# Shaping a nanobody against a GGDEF domain protein

The target is a GGDEF domain-containing protein from Anaerostipes.

Target sequence: MFTGDKASARLFCMERDITELKQQQIKLKTSAMLDGSTGLYNKKTSEHMIRQRLGKQSEGQKYALFMIDIDDFKAINDSYGHMEGDAVIAQTALQLKKLFSPADITGRFGGDEFIVFFDEISDRKEIEEKAEKIKEMLRSAGMNVSFSVGIAVSEGRNMTFEVLYKKADSALYATKQRGKDGYTIYTVSEV

Starting nanobody: QVQLVESGGGLVQAGGSLRLSCAASGRSISRYNMGWFRQAPGKERESVAAIGALTGFTHYADSVKGRFTISRDNSKNTVYLQMNSLKPEDTAVYYCAALKNGDYLTVENVDYWGQGTQVTVSS

Modelled complex:
Amino acid sequence: MFTGDKASARLFCMERDITELKQQQIKLKTSAMLDGSTGLYNKKTSEHMIRQRLGKQSEGQKYALFMIDIDDFKAINDSYGHMEGDAVIAQTALQLKKLFSPADITGRFGGDEFIVFFDEISDRKEIEEKAEKIKEMLRSAGMNVSFSVGIAVSEGRNMTFEVLYKKADSALYATKQRGKDGYTIYTVSEV
Amino acid sequence: QVQLVESGGGLVQAGGSLRLSCAASGRSISRYNMGWFRQAPGKERESVAAIGALTGFTHYADSVKGRFTISRDNSKNTVYLQMNSLKPEDTAVYYCAALKNGDYLTVENVDYWGQGTQVTVSS
């Protein structure tokens, strides 16, 4: 034990400086992973986390990729202004966080486009229930805003993000072609 | 044309409460961002509160945050301002406003004004 107060004060100051540096590093890493306006994972982080999660799936374990677009988002901005458009984006992110757990991967892929990776699914009805809740989540909050959703469902270890994403994107396009405000679910087989 | 008529103003002691109402006619206000503005004698008209038509999100001037609450009831074509913990500096003519789009905080973004209602807060 030091008898001099000077040596103890110096060591204590050094420990405080190291703690502050670690906290600054955590803030920098966190900001690099998140979309600044919504707090959801950004596109690159979402892709990385999904690729890692796909590699950890057990045989027979089901999962789904949701691609979610705000319908007519340009028209919302044109009719109500960009402050209302930004509020719609913020509320969408908030509602997605409520519908999915922190264990799910929820990200923002673009201005009005969102993505969710939902795994540990035992029953296809769980996917349909999530899809229906996404479809209604802003209307249930009193906003007349709808979504187009594309969903790719798969299982097992051999799926890549690129294949799953292309299929979910194709499903999203089909939803938009049917008049928006809805969802399309495709099942993806491994090859 | 939207016509806006404010009511509920009056004289109140500091610390008191008032609820302003803004009844709209002519057209539905459901598509308008709505706001309350105020103008004290010798001062410029300033934004007090606003509420978004689509989202219902609210915005408040710093001087009234935590004390005032804006709300709307589209079925009654009416906007409200609940004013609590009133201070003498809240004394002003209060105006209801209908906005289309753009910045809620400026008088230049107002399409329609109400006639105003006087609020006087005494010490």
């Amino acid at each position: 034990m030091f008898t001099g107060d000077k040596a103890s004060a110096r060591l204590f100051c050094m420990e405080r400086d190291i703690t502050e540096l670690k906290q600054q590093q955590i803030k920098l890493k966190t900001s690099a992973m998140l979309d600044g306006s919504t707090g959801l994972y950004n596109k690159k982080t979402s892709e990385h986390m999904i690729r890692q999660r796909l590699g950890k799936q057990s045989e027979g374990q089901k999962y789904a990729l949701f691609m979610i677009d705000i319908d007519d988002f340009k028209a919302i901005n044109d009719s109500y202004g960009h402050m209302e458009g930004d509020a719609v984006i913020a509320q969408t992110a908030l509602q997605l966080k409520k519908l999915f757990s922190p264990a799910d991967i929820t990200g923002r892929f673009g201005g009005d486009e969102f993505i969710v990776f939902f795994d540990e699914i035992s029953d296809r009805k769980e996917i349909e229930e999530k899809a229906e809740k996404i479809k209604e989540m802003l209307r249930s909050a009193g906003m007349n805003v709808s979504f187009s959703v594309g969903i790719a469902v798969s299982e097992g270890r051999n799926m890549t993000f690129e294949v799953l994403y292309k299929k979910a994107d194709s499903a999203l396009y089909a939803t938009k072609q049917r008049g928006k405000d809805g969802y399309t679910i495709y099942t993806v087989s491994e090859v | 044309q939207v016509q806006l008529v404010e009511s509920g103003g009056g004289l109140v002691q500091a610390g008191g409460s008032l609820r302003l109402s803004c009844a709209a006619s002519g057209r539905s206000i459901s598509r308008y961002n709505m706001g309350w503005f105020r103008q004290a004698p010798g001062k410029e008209r300033e934004s007090v509160a606003a509420i978004g038509a689509l989202t219902g999100f609210t915005h408040y001037a710093d001087s009234v945050k935590g004390r005032f609450t804006i709300s709307r009831d589209n079925s009654k074509n009416t906007v409200y301002l609940q004013m609590n913990s009133l201070k003498p500096e809240d004394t002003a003519v209060y105006y209801c406003a209908a906005l289309k789009n753009g910045d809620y905080l400026t008088v230049e973004n107002v399409d329609y004004w109400g006639q105003g209602t006087q609020v006087t807060v005494s010490s």

The target site spans helical residues I76, S79, Y80, H82, M83, E84, A87 and V88, and loop residues G81 and G142 through V145. Numbering is sequential along each chain, with no antibody scheme. All structures and binding effects here are computed, not measured. Each trial makes replacements in the current lead, the best nanobody so far.

## Trial 1

In CDR2, T55 hydrogen-bonds to target E84 and lies against A87 and M143, while D103 in CDR3 grazes target M83. What follows from T55→E and D103→T?

Predicted affinity decreases sharply, and no reliable complex emerges. A glutamate beside target E84 could repel it, although the replacements are not tested separately. The starting nanobody remains the current lead.

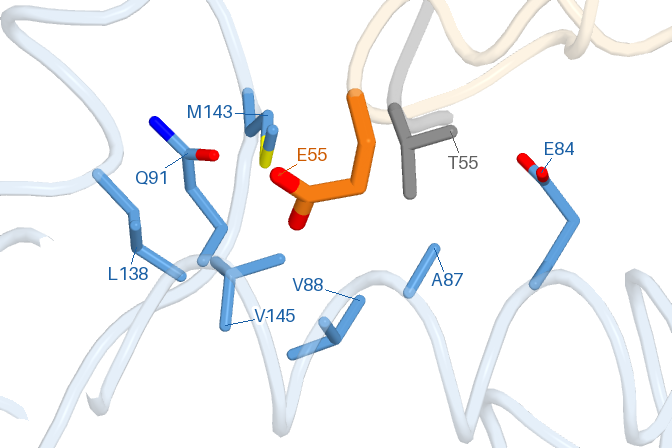
T55→E is overlaid on the earlier pose near target E84, A87 and M143, with old side chains gray, new ones orange and target residues blue throughout the close-ups. In every panel, a dashed line is a polar contact in that particular model; the text follows the consensus of the predictions, so the two can differ.

## Trial 2

In CDR1, Y32 has no steady contact and N33 hydrogen-bonds to the target's Y80 backbone. F57 in CDR2 meets target A87 and Q91, and G102 in CDR3 brushes G81 and M83. How do Y32→L, N33→A, F57→V and G102→I fare?

They are predicted to improve binding greatly, and all are carried forward. L32 and A33 make no lasting contact, but V57 rests on target M83, E84 and A87, and I102 on M83. Binder D103 gains a hydrogen bond to the target's H82 backbone, while N101 loses one to D78. Nonpolar cover for the methionine may help, though credit cannot be divided.

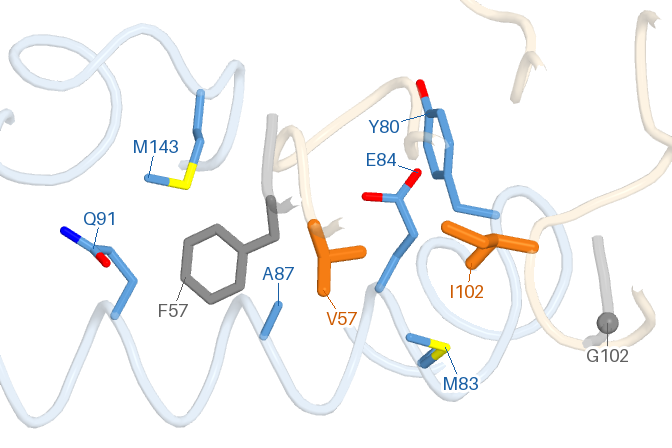
F57→V and G102→I are shown with target M83, E84, A87 and Q91.

## Trial 3

Binder A53 touches target Y80 and E84, T55 hydrogen-bonds to E84, T58 skims M83, and I102 leans on M83. What do A53→G, T55→I, T58→I and I102→P do?

The set is predicted to be strongly deleterious and is dropped. G53 scarcely reaches the target, I58 has no stable contact, and P102 meets target Y80 instead of M83. I55 keeps its backbone bond to E84 but lacks threonine's hydroxyl. New CDR2 backbone bonds to E84 apparently cannot offset these losses.

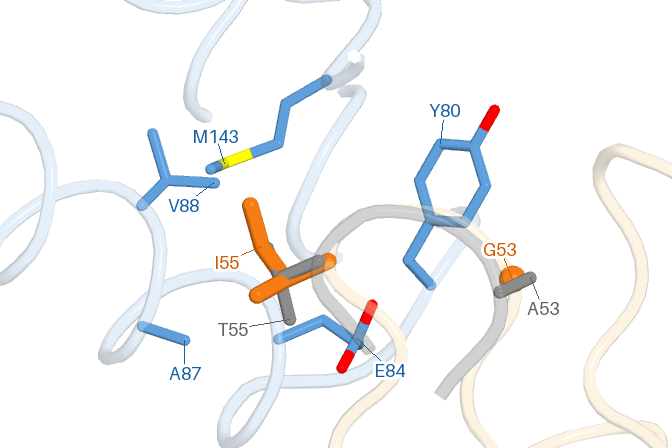
T55→I and A53→G appear beside target Y80, E84 and A87.

## Trial 4

Binder R31 and G52 lightly touch target Y80 and E84, respectively. N101 sits against target Y80 and G81, and D103 hydrogen-bonds to the H82 and M83 backbone. What is the effect of R31→P, G52→D, N101→G and D103→A?

They are predicted to impair binding severely, leaving the pose uncertain and the current lead unchanged. Alanine cannot make aspartate's side-chain hydrogen bonds, and D52 would bring negative charge toward target E84. Either could contribute.

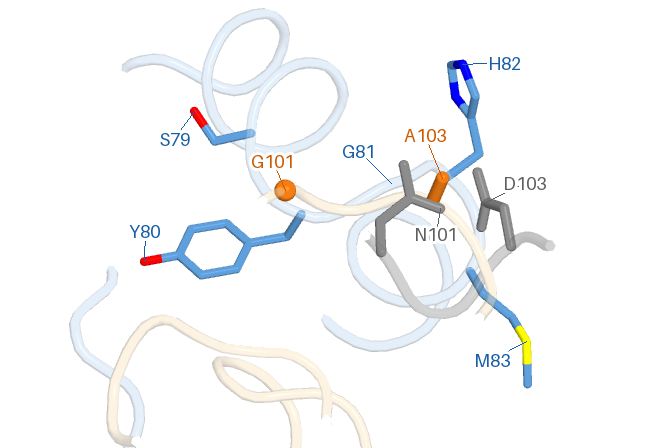
D103→A and N101→G are overlaid on the earlier pose by target Y80, G81, H82 and M83.

## Trial 5

Binder R31 grazes target Y80, K100 grazes S79, I102 contacts M83, and D103 bonds to the H82 and M83 backbone. How does the nanobody respond to R31→I, K100→L, I102→W and D103→Y?

Predicted affinity falls steeply, and the variant is set aside without a dependable pose. Adjacent aromatic rings may crowd CDR3 while removing the carboxylate that holds the target backbone.

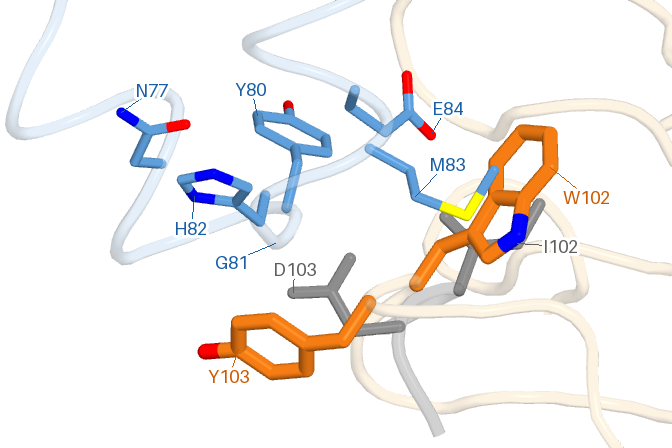
D103→Y and I102→W are shown near target G81, H82 and M83.

## Trial 6

Neither Y104 nor L105 in CDR3 steadily touches the target. What happens with Y104→S and L105→F?

The pair is predicted to be neutral and is not kept. Both new side chains also stay clear of the target, which probably explains the tolerance.

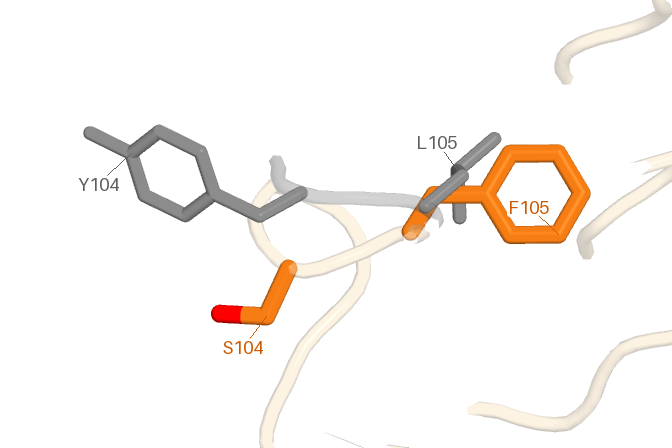
Y104→S and L105→F are shown with no target residue close enough to draw.

## Trial 7

G56 in CDR2 just reaches target E84, and binder L105 has no regular partner. Where do G56→S and L105→F lead?

Predicted affinity is essentially unchanged, so the current lead stays. S56 only brushes target E84 and F105 remains off the interface, suggesting room for serine but little for it to gain.

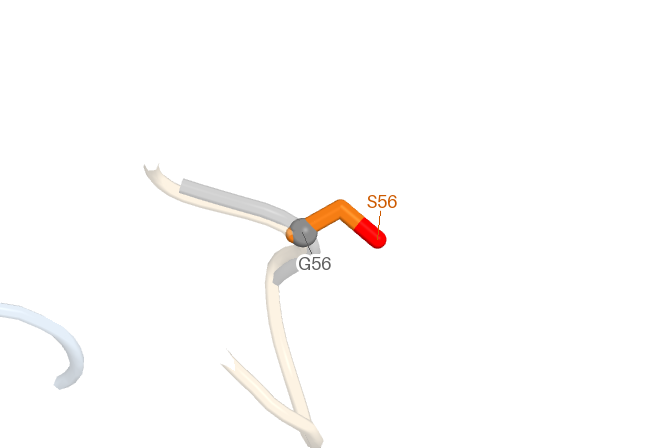
G56→S is shown with no target residue within drawing range.

## Trial 8

Binder G52 lies at the edge of target E84, and N101 rests on Y80 and G81. What comes of G52→A and N101→L?

A large decrease in predicted affinity rules this pair out. A52 presses on target E84, and L101 keeps Y80 but loses G81. Binder V57 lets go of target E84 and A87, and I102 of M83. Even an added methyl at 52 may displace the loops, though L101 could also be responsible.

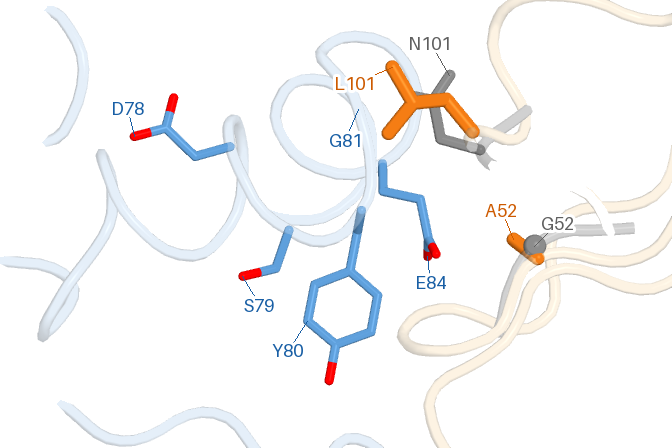
N101→L and G52→A appear with target Y80, G81 and E84.

## Trial 9

Binder T55 hydrogen-bonds to target E84 beside A87, V88 and M143, while N101 contacts Y80 and G81. How do T55→E and N101→I perform?

These replacements are predicted to be highly deleterious and are discarded. No convincing pose is found. As in trial 1, charge repulsion from target E84 is plausible, but again a second replacement clouds the cause.

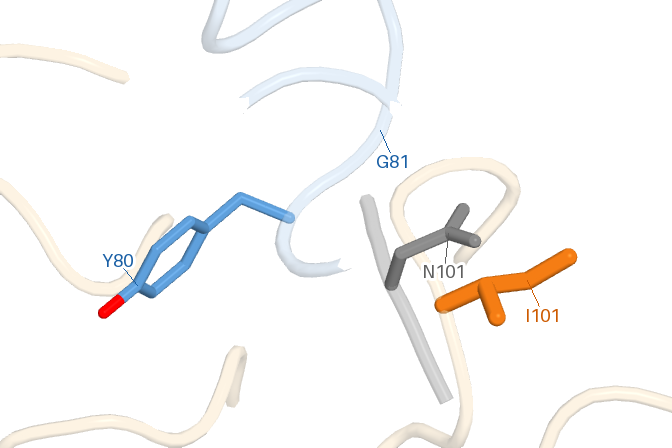
N101→I is overlaid on the earlier pose next to target Y80 and G81.

## Trial 10

In CDR2, G52 skims target E84, L54 nestles among I76, Y80, N144 and V145, and H59 meets M83. Binder D103 bonds to the target backbone. What results from G52→T, L54→D, H59→F and D103→Y?

Together they are predicted to impair binding heavily, with no settled complex, and none is retained. Burying aspartate in leucine's largely nonpolar niche would be costly, as might losing the D103 bonds.

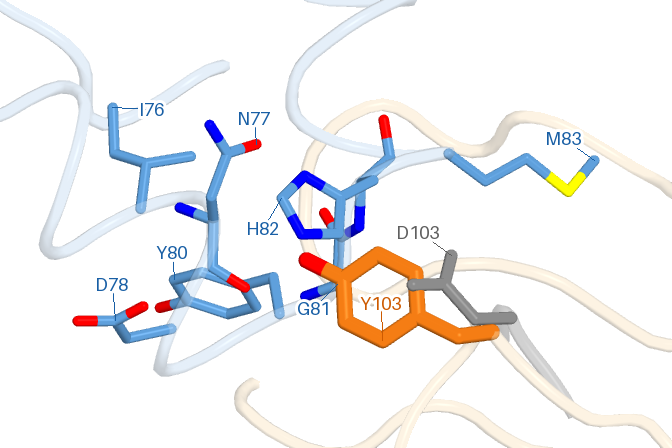
D103→Y is overlaid on the earlier pose near target G81, H82 and M83.

## Trial 11

Binder L54 fills the space between target I76, Y80, N144 and V145, while G56 hardly meets E84. What do L54→A and G56→L bring?

Predicted affinity decreases markedly, and the current lead holds. A54 retains target Y80 and its backbone bond to E84 but loses I76, N144 and V145. L56 adds no real contact. An underfilled niche is the likely cost, despite a new hydrogen bond from binder R31 to target Y80.

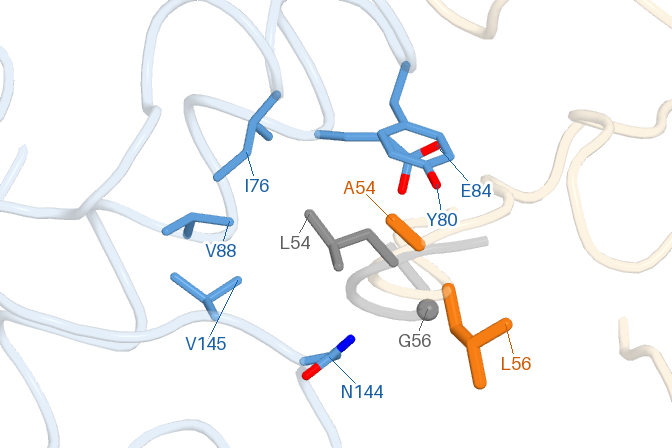
L54→A and G56→L are shown with target I76, Y80, E84, N144 and V145.

## Trial 12

Binder L54 occupies that same niche, T55 bonds to target E84, K100 brushes S79, and N101 lies on Y80 and G81. How do L54→M, T55→H, K100→T and N101→F turn out?

The combination is predicted to be very deleterious and goes no further. With the pose unresolved, one can only suspect that rings at 55 and 101 fit poorly where small polar groups sit.

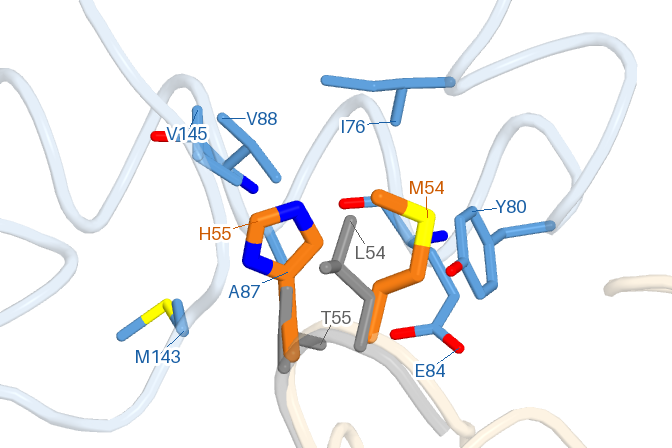
L54→M and T55→H are overlaid on the earlier pose among target I76, Y80, E84 and M143.

## Trial 13

Binder R31 and G52 make only glancing contact with target Y80 and E84, respectively. What is expected of R31→K and G52→R?

They are predicted to impair binding greatly and are rejected, yielding no trustworthy pose. Lysine preserves the charge at 31, so suspicion falls on R52. Arginine could attract target E84, but there is probably no room for it.

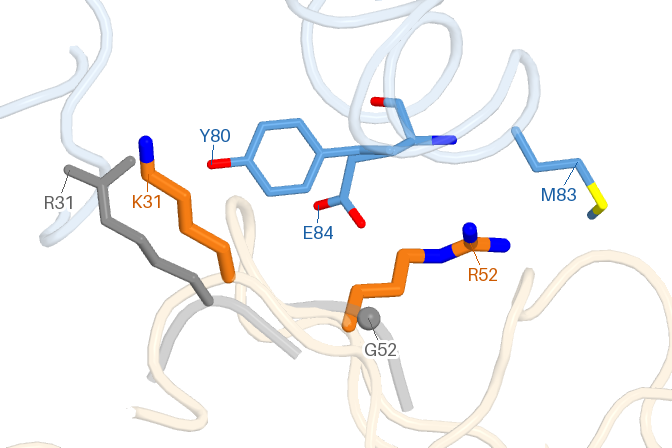
G52→R and R31→K appear near target Y80, M83 and E84.

## Trial 14

Along CDR2, G52 grazes target E84, A53 and T55 hydrogen-bond to it, and V57 covers M83, E84 and A87. What follows G52→K, A53→S, T55→M and V57→L?

Predicted affinity drops far below that of the current lead, which stays. The nanobody cannot be placed reliably. Every replacement adds bulk, which may overfill the loop around target E84.

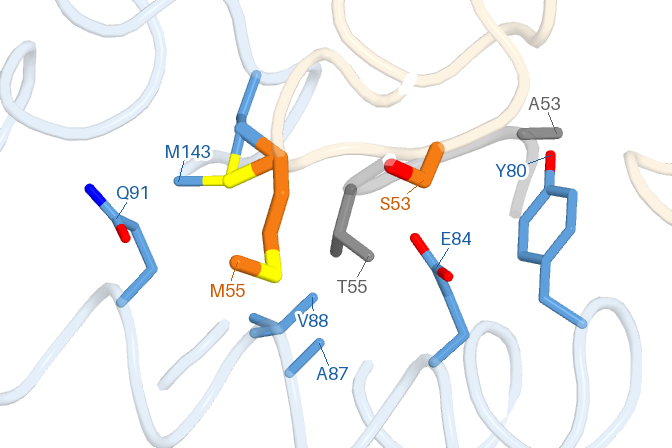
T55→M and A53→S are shown beside target Y80, E84, A87 and M143.

## Trial 15

R31 in CDR1 brushes target Y80, and Y104 in CDR3 has no steady contact. What do R31→E and Y104→S achieve?

The pair is predicted to be beneficial and joins the current lead. Neither new residue holds the target, although binder T55 and I102 gain packing against target E84. Y104→S is part of a neutral pair in trial 6, which points tentatively to E31. Its contacts do not explain the gain.

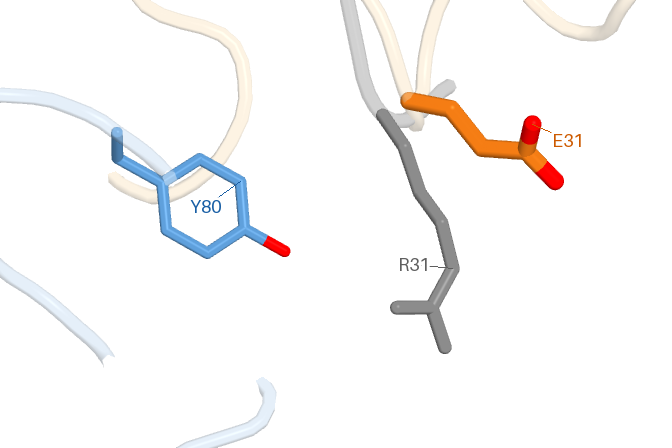
R31→E is shown with target Y80.

## Trial 16

Binder G52 skims target E84, L54 sits in the I76, Y80, N144 and V145 niche, N101 touches G81, and I102 covers M83 and E84. How do G52→L, L54→Q, N101→Q and I102→T compare?

They are predicted to impair binding substantially and are not adopted. L52 meets target M83 and E84. Q54 hydrogen-bonds to target Y80 and N144, Q101 to D78, and T102 to the backbone around H82. Yet Q54 gives up target I76 and V145, and binder D103 loses its bond to M83. The new polar contacts seemingly cannot repay the disturbed fit.

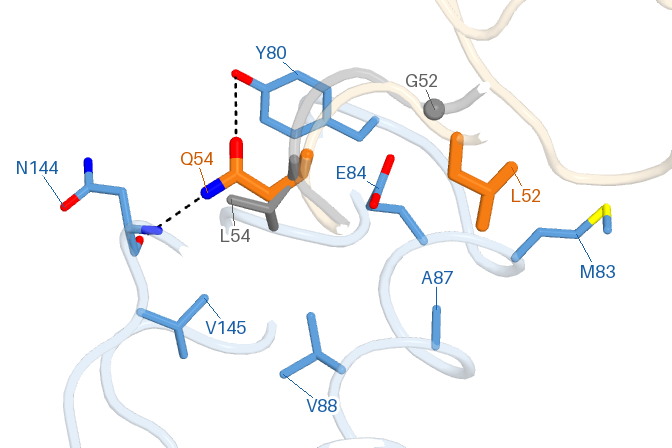
L54→Q and G52→L appear with target Y80, M83, E84, N144 and V145.

## What this target wants

The best design comes from trial 15 and carries R31→E, Y32→L, N33→A, F57→V, G102→I and Y104→S. Its modelled interface is confident, and its predicted binding is far better than the starting nanobody's.

Final nanobody: QVQLVESGGGLVQAGGSLRLSCAASGRSISELAMGWFRQAPGKERESVAAIGALTGVTHYADSVKGRFTISRDNSKNTVYLQMNSLKPEDTAVYYCAALKNIDSLTVENVDYWGQGTQVTVSS

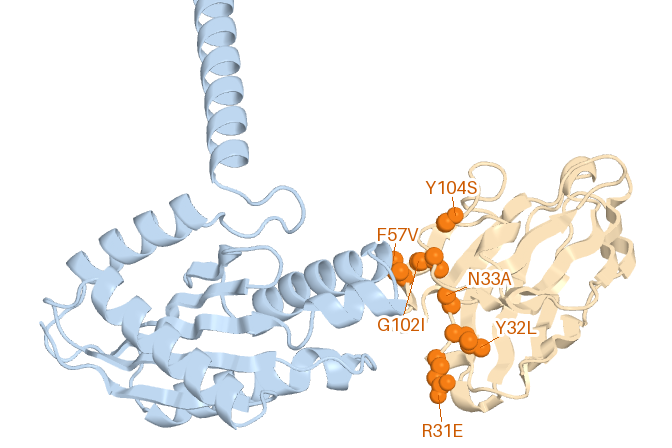
The final complex shows the target in pale blue, the binder in pale orange and side chains that differ from the start as orange spheres.

The predictions favor a compact CDR2 around target E84, with backbone hydrogen bonds from binder A53, L54 and T55 and a hydroxyl at 55. They favor leucine at 54 for the niche lined by target I76, Y80 and V145, and valine at 57 against A87. In CDR3, they favor asparagine at 101 beside target G81, nonpolar isoleucine at 102 over M83, and aspartate at 103 for the H82 and M83 backbone.

Most of these preferences are inferred from grouped replacements. With that caution, the predictions argue against any side chain in place of binder G52, shrinking or polarizing L54, adding charge or bulk at 55, and giving up N101 or D103.